Edits to a minibinder against a BlaI/MecI/CopY family regulator

The target is a BlaI/MecI/CopY family transcriptional regulator from Massilistercora timonensis, possibly a single domain of it.

Target sequence: MRKLTQKQLEVMKVLWDHNKPMISSEIEKSNPSFNTNTVQTCLRELLKKDYIQVADIVYSGTVLTRSYLPTFTKTEYLEEACNDIMGNGHDSFSLCASLIKEQTNMDDLAELEKMIEKRKLELKHD

Starting binder sequence: NKKESRRIIFLLAKLIFKYRFRRLIKKGGSTDEIRELRRAFMQFKMLFEDEEEEEEEEEEEEQ

The two are predicted to dock like this:
Amino acid sequence: MRKLTQKQLEVMKVLWDHNKPMISSEIEKSNPSFNTNTVQTCLRELLKKDYIQVADIVYSGTVLTRSYLPTFTKTEYLEEACNDIMGNGHDSFSLCASLIKEQTNMDDLAELEKMIEKRKLELKHD
Amino acid sequence: NKKESRRIIFLLAKLIFKYRFRRLIKKGGSTDEIRELRRAFMQFKMLFEDEEEEEEEEEEEEQ
């Protein structure tokens, strides 16, 4: 299960949104809360974990520097985060009952009711 | 439809998070377990909201 600190997630978002190789100075400029030390530390840690890769070596002015790409997509990370929230080892019926009891919004209850009715119709078909 | 389905998914994730968070506190769950659950939900929420904004901008451009 891949895990990102908040700052690492912010760097990853910049890379995912850019969708092309980026050098560290471009990453730093993308967010005013980023400073050089923070970005360099994040890049070093992300490389060590293989969460990003060196895509190319390019010129920044007269100096050669590394450009980076992510090794996994925003969608893949979103799915992993969702799976973490869902957890393991819970009785699915007990979890559903608790969620229904906690509902205070009638529109949300109506949507849940629709999902149940749709599933019941599917089971009758087969 | 697509917007309603995404709202339902987010609502379920939010409710599951609240349920598990309360259980961890009541059972005396470790600070690591609580921290990881909060991290997972906060990161899910941030990324989920970003995708909604991108979809709205694309729809406006098509008009």
């Amino acid at each position: 299960m891949r895990k990102l600190t908040q700052k690492q997630l912010e760097v990853m978002k910049v890379l995912w949104d850019h969708n092309k190789p980026m050098i560290s100075s471009e990453i730093e400029k993308s967010n005013p809360s980023f400073n050089t030390n923070t970005v360099q530390t994040c890049l070093r840690e992300l490389l060590k974990k293989d969460y990003i890769q060196v895509a190319d070596i390019v010129y920044s002015g007269t100096v050669l520097t590394r450009s980076y790409l992510p090794t996994f997509t925003k969608t893949e990370y979103l799915e992993e985060a969702c799976n973490d929230i869902m957890g393991n080892g819970h009785d699915s019926f007990s979890l559903c009952a608790s969620l229904i009891k906690e509902q205070t919004n009638m529109d949300d209850l109506a949507e849940l009711e629709k999902m149940i009715e749709k599933r019941k119709l599917e089971l009758k078909h087969d | 439809n697509k917007k309603e389905s995404r709202r339902i998914i987010f609502l379920l994730a939010k409710l599951i998070f609240k349920y598990r968070f309360r259980r961890l506190i009541k059972k005396g769950g470790s600070t690591d377990e609580i921290r990881e659950l909060r991290r997972a939900f906060m990161q899910f929420k941030m990324l989920f909201e970003d995708e909604e904004e991108e979809e709205e901008e694309e729809e406006e451009e098509e008009q």

All structures and outcomes here are computed predictions, and none comes from an experiment.

Round 1. The edits are R to D at position 39 and Q to I at position 43, both in binder helix 2. The predicted effect is negative. One reverses a charge and the other trades an amide for a hydrocarbon, but neither design is placed reliably on the target, so contacts cannot explain the result. The starting design remains the parent.

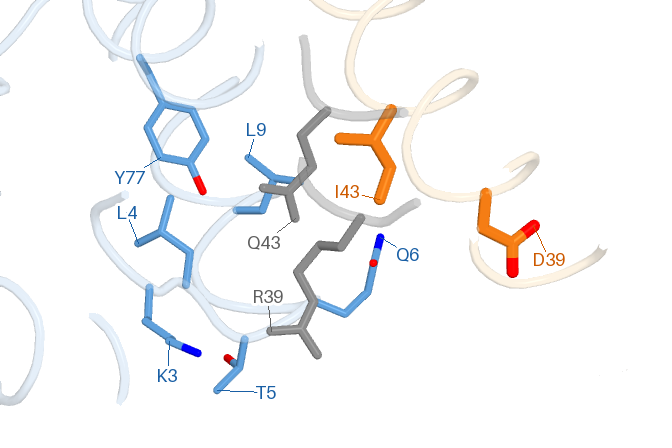
R39D and Q43I near target K3, L4, T5, Q6, L9 and Y77, with old side chains in gray, new ones in orange and target residues in blue. These views use one predicted model apiece and draw its polar contacts as dashes; some don't hold up in repeat predictions, and the text doesn't count them.

Round 2. Helix 1 takes L to M at position 12 and F to N at position 17. The variant ranks lower and is dropped. Methionine is more flexible than leucine, and asparagine replaces a nonpolar ring with a small amide. With the binding mode still uncertain, neither can be tied to an interaction.

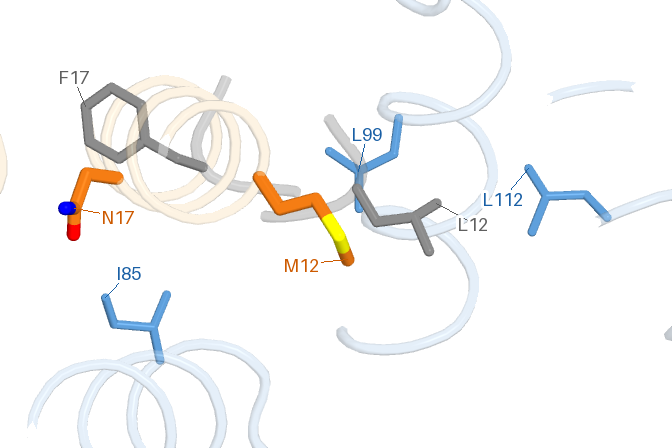
L12M and F17N with target I85, L99 and L112.

Round 3. R to Q at position 20, in helix 1, comes with Q to N at position 43, in helix 2. The result is a predicted loss, so the parent stays. The pair removes a positive charge and shortens an amide side chain, but there is no dependable complex in which to judge either.

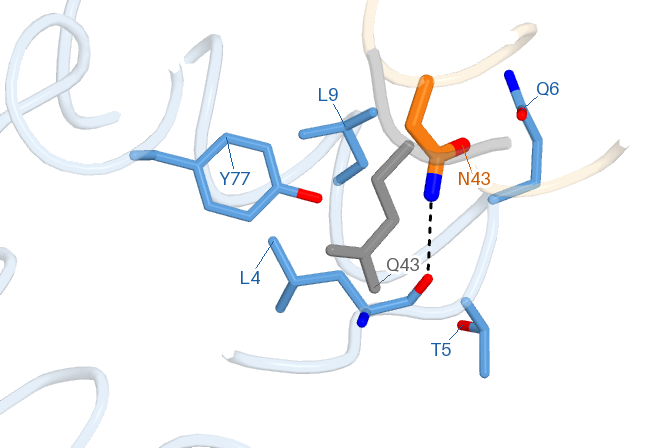
Q43N with target L4, T5, Q6, L9 and Y77.

Round 4. I to L at position 8, in helix 1, leaves the ranking about level and is not kept. The isomers differ only in where they branch, and the binder's placement remains unresolved.

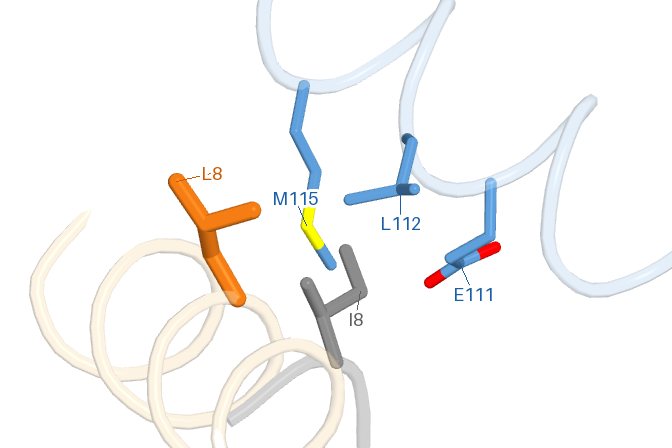
I8L with target E111, L112 and M115.

Round 5. The edits are I to R at position 8, in helix 1, and E to L at position 54, in helix 2. This design ranks lower and is set aside. Both edits make the binder's net charge more positive, but again no trustworthy contacts show whether that matters.

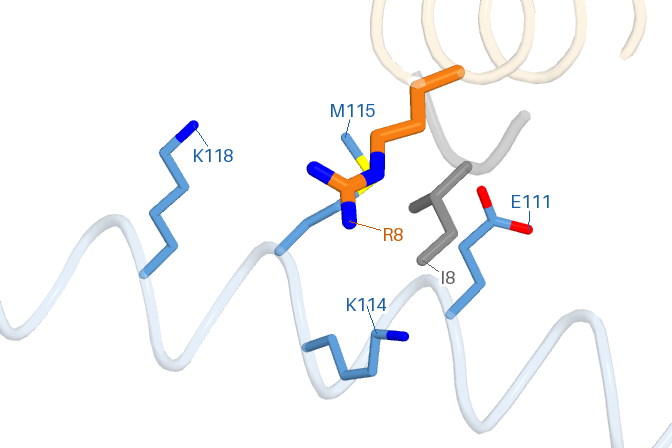
I8R with target E111, K114, M115 and K118.

Round 6. A to T at position 40, in helix 2, brings a predicted gain and gives a new parent. The binder now settles into a defined position, with its T40 against target M1, A81 and I85. Threonine adds a methyl and a hydroxyl to alanine, and this modest bulk may fill a shallow space beside the target helix bearing A81 and I85.

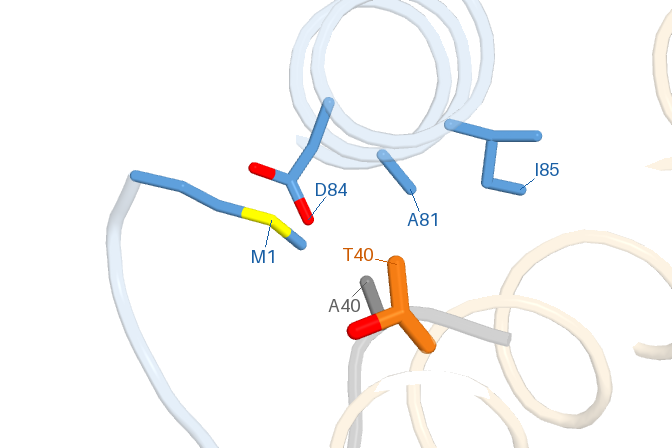
A40T with target M1, A81, D84 and I85.

Round 7. For I to V at position 16, in helix 1, the predicted effect is positive, and the edit is carried forward. Both side chains rest against target I85, M86 and L99. Valine, one carbon smaller, may fit this nonpolar patch more comfortably, though the unchanged contacts do not explain the gain.

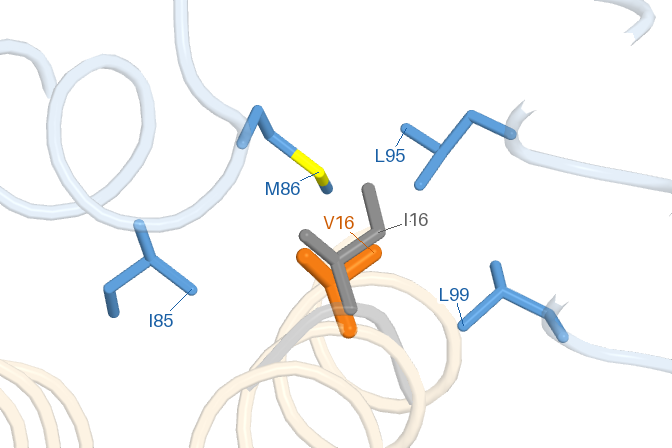
I16V with target I85, M86, L95 and L99.

Round 8. Q to N at position 43, in helix 2, ranks lower on its own and is not adopted. Binder Q43 lies against target L9 and hydrogen-bonds to both Y77 and the L4 backbone. The shorter N43 keeps L4 and L9 but misses Y77. Binder T40 also loses target M1 and D84, while binder D50 comes to touch target K13. In this parent, the missing hydrogen bond is a plausible cause.

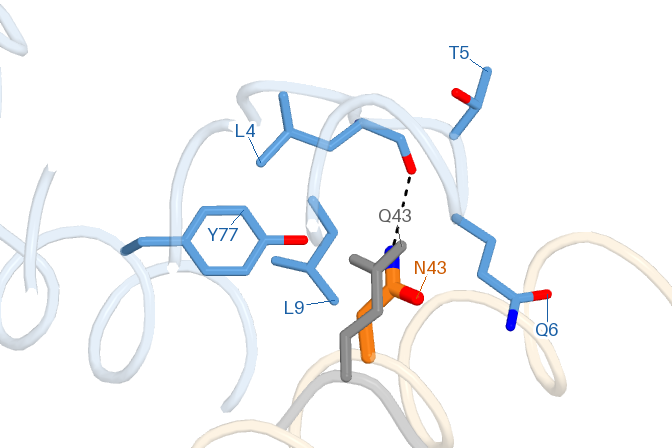
Q43N with target L4, T5, Q6, L9 and Y77.

Round 9. Helix 2 takes T to W at position 40 and Q to Y at position 43. The predicted loss is large, and the parent stands. The binder no longer docks reliably, giving up the fit of T40 against target M1, A81, D84 and I85 and the hydrogen bonds of Q43. The rings probably crowd a close-fitting surface, though either edit could be responsible.

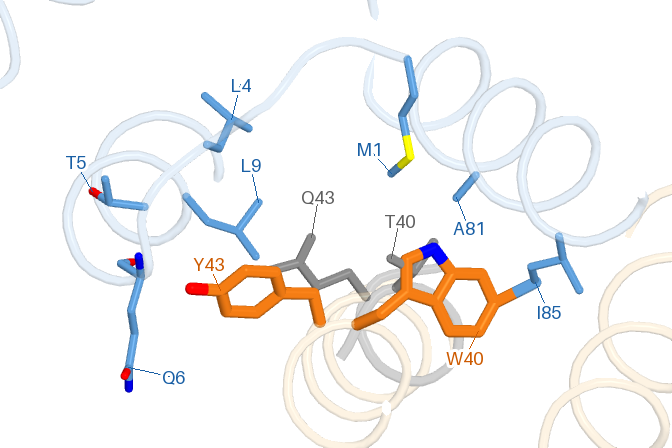
T40W and Q43Y with target M1, L4, T5, Q6, L9, A81 and I85.

Round 10. F to Y at position 17, in helix 1, is paired with R to A at position 39, in helix 2. The predicted effect is neutral, and neither is kept. Either ring only grazes target I85. Alanine gives up arginine's faint contact with target L4, and binder T40 loses target D84. These contacts appear to contribute little.

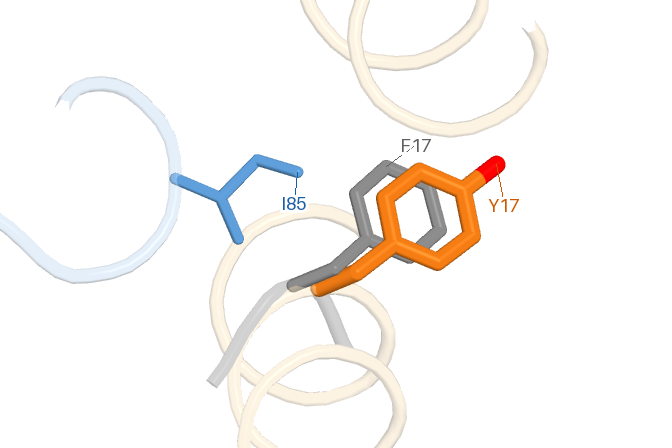
F17Y with target I85.

Round 11. With I to L at position 9, in helix 1, the design ranks about the same, and the parent is unchanged. Binder I9 brushes target C82 and M86, whereas leucine sits more firmly against C82 alone. This looks like an even trade between similar nonpolar contacts.

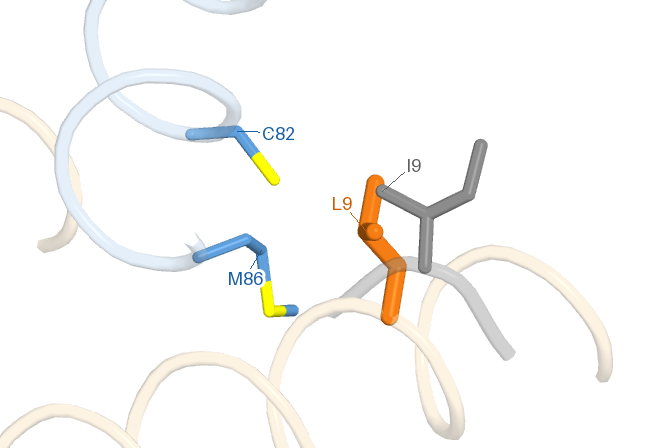
I9L with target C82 and M86.

Round 12. The edits are M to S at position 46 and F to M at position 48, both in helix 2. The variant ranks higher and becomes the parent. Binder M46 lies against target L9, while the serine replacing it hydrogen-bonds to target K13. At position 48, flexible methionine nestles against target L78, which the rigid ring hardly reaches. Either the polar partner for lysine or the closer nonpolar fit could account for the gain.

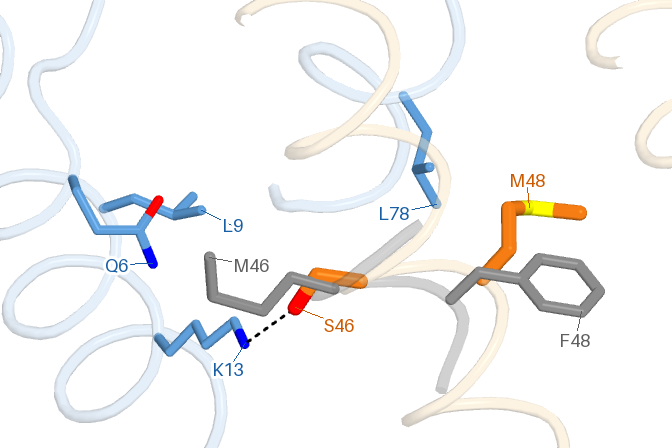
M46S and F48M with target Q6, L9, K13 and L78.

Round 13. F to I at position 17, in helix 1, comes with T to L at position 40, in helix 2. The predicted effect is strongly negative, and both are discarded. The complex loses its defined arrangement. Binder F17 only skims target I85, while T40 sits against M1, A81, D84 and I85, so an oversized leucine is the likelier cause. That fits round 9, although neither round isolates position 40.

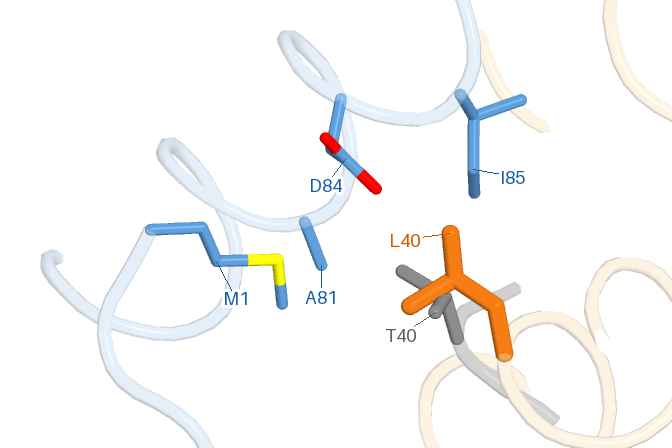
T40L with target M1, A81, D84 and I85.

Round 14. I to W at position 8, in helix 1, makes little difference to the ranking and is not retained. Both residues lean on target M115. Elsewhere, binder L47 loses target W16 and binder E51 loses target K74. The site seems to have room for a large ring without rewarding it.

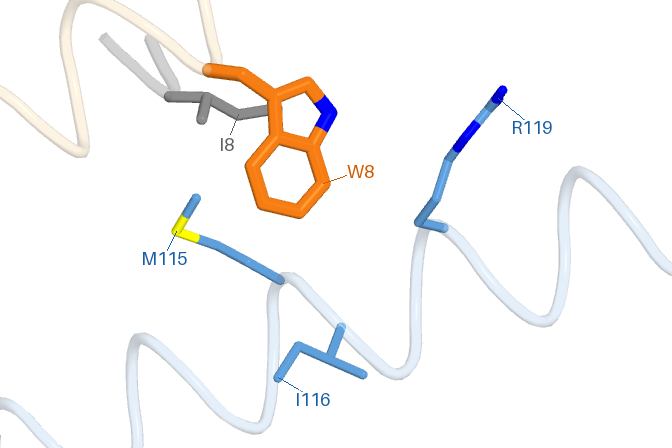
I8W with target M115, I116 and R119.

Round 15. The edits are R to Y at position 22, in helix 1, and L to K at position 47, in helix 2. The design ranks far lower and is dropped. No reliable binding mode survives. In the parent, binder R22 has only a glancing contact with target E102, but L47 is surrounded by target L9, K13, W16, K74, Y77 and L78. A positive charge in that largely nonpolar pocket, beside target lysines, is the probable cause, though it is not tested alone.

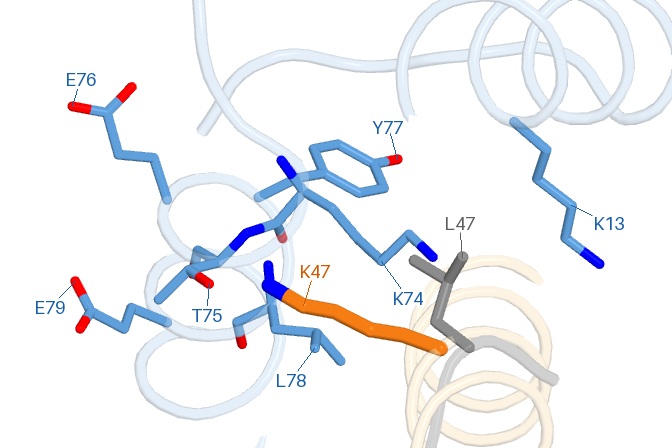
L47K, overlaid on the parent's pose, with target K13, K74, T75, E76, Y77, L78 and E79.

Round 16. I to L at position 8, in helix 1, is tried on the current parent. There is no clear predicted gain or loss, so isoleucine stays. Leucine keeps the contact with target M115, while binder E51 loses target K74. Together with rounds 4 and 14, this suggests that the shape of a nonpolar residue matters little here.

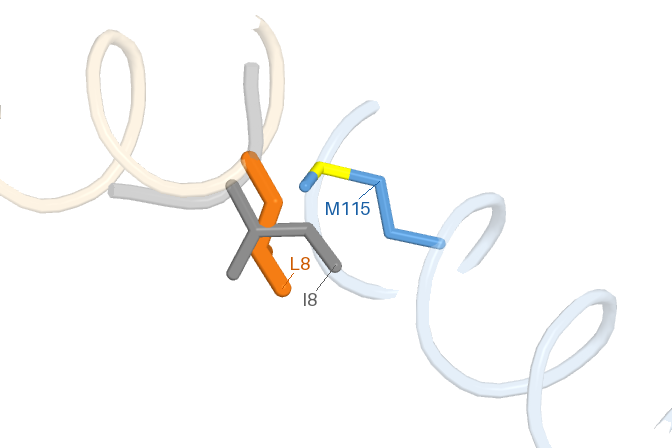
I8L with target M115.

Round 17. Q to N at position 43, in helix 2, is applied to the parent carrying S46 and M48. The predicted effect is positive, and the edit is kept. N43 retains the hydrogen bonds to target Y77 and the L4 backbone, stays against L9, and also presses against Y77. Binder T40 loses target M1, and binder E51 loses target K74. The same edit misses Y77 and ranks lower in round 8, so the round 12 edits may seat the helix in a way that lets the shorter amide reach.

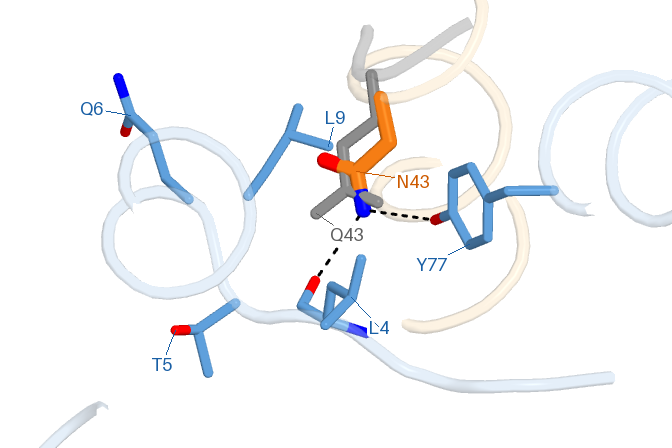
Q43N with target L4, T5, Q6, L9 and Y77.

Round 18. Helix 2 takes L to F at position 37 and R to Q at position 39. The pair yields a predicted gain and is carried forward. Binder L37 has no consistent partner, whereas the larger F37 reaches target I85. R39 skims target K3, L4 and T5, while Q39 settles against T5. Binder E36 gains a salt bridge to target K3, and binder R20 a hydrogen bond to the target M86 backbone. Binder V16 loses target I85 and L99, and binder E4 is no longer close to the like-charged target E122. Better coverage of I85 and less positive charge near K3 may both help, but the edits cannot be separated.

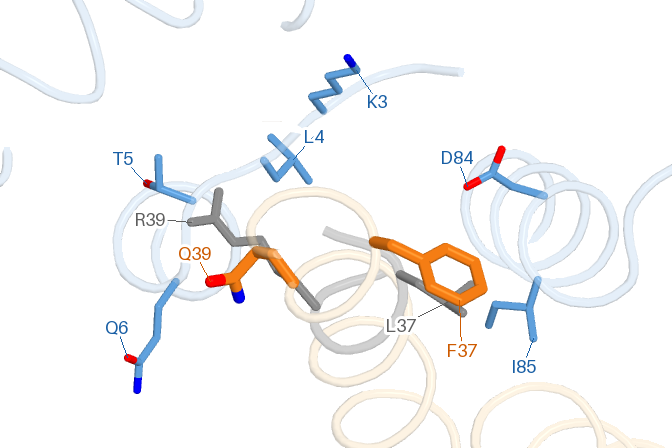
L37F and R39Q with target K3, L4, T5, Q6, D84 and I85.

The round 18 design is the best overall. It ranks far higher than the start and has a confidently predicted interface, carrying V16, F37, Q39, T40, N43, S46 and M48.

Final binder sequence: NKKESRRIIFLLAKLVFKYRFRRLIKKGGSTDEIREFRQTFMNFKSLMEDEEEEEEEEEEEEQ

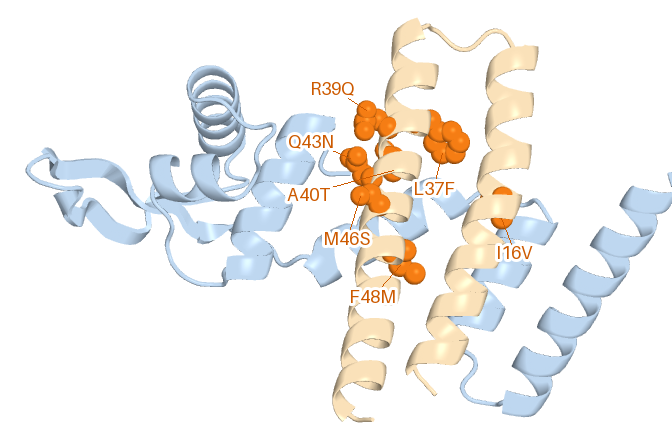
The final complex, with the target in pale blue, the binder in pale orange and side chains that differ from the start as orange spheres.

For this target, the predictions favor a binder whose helix 2 lays nonpolar side chains along the target's helical surface. Binder L47 fills the pocket formed by target L9, K13, W16, K74, Y77 and L78. Binder F44 covers target L78, A81, C82 and I85, with M48 against L78 and F37 and F41 against I85, although positions 41 and 44 are never varied. Small branched residues suit binder position 40, threonine against target A81, and position 16, valine against target M86.

Around this core, the predictions favor matched polar groups. Binder position 43 does best with an amide that reaches both target Y77 and the L4 backbone, and the preferred length depends on the surrounding sequence. Binder S46 and D50 pair with target K13, E36 with K3, and R20 with the M86 backbone, while neutral Q39 lies against T5. Binder E54 remains near target D17, a possible repulsion.

The predictions argue against bulky residues at binder positions 40 and 43 and a positive charge at 47, though each appears only alongside another edit. Nonpolar swaps at binder positions 8 and 9 offer little predicted gain.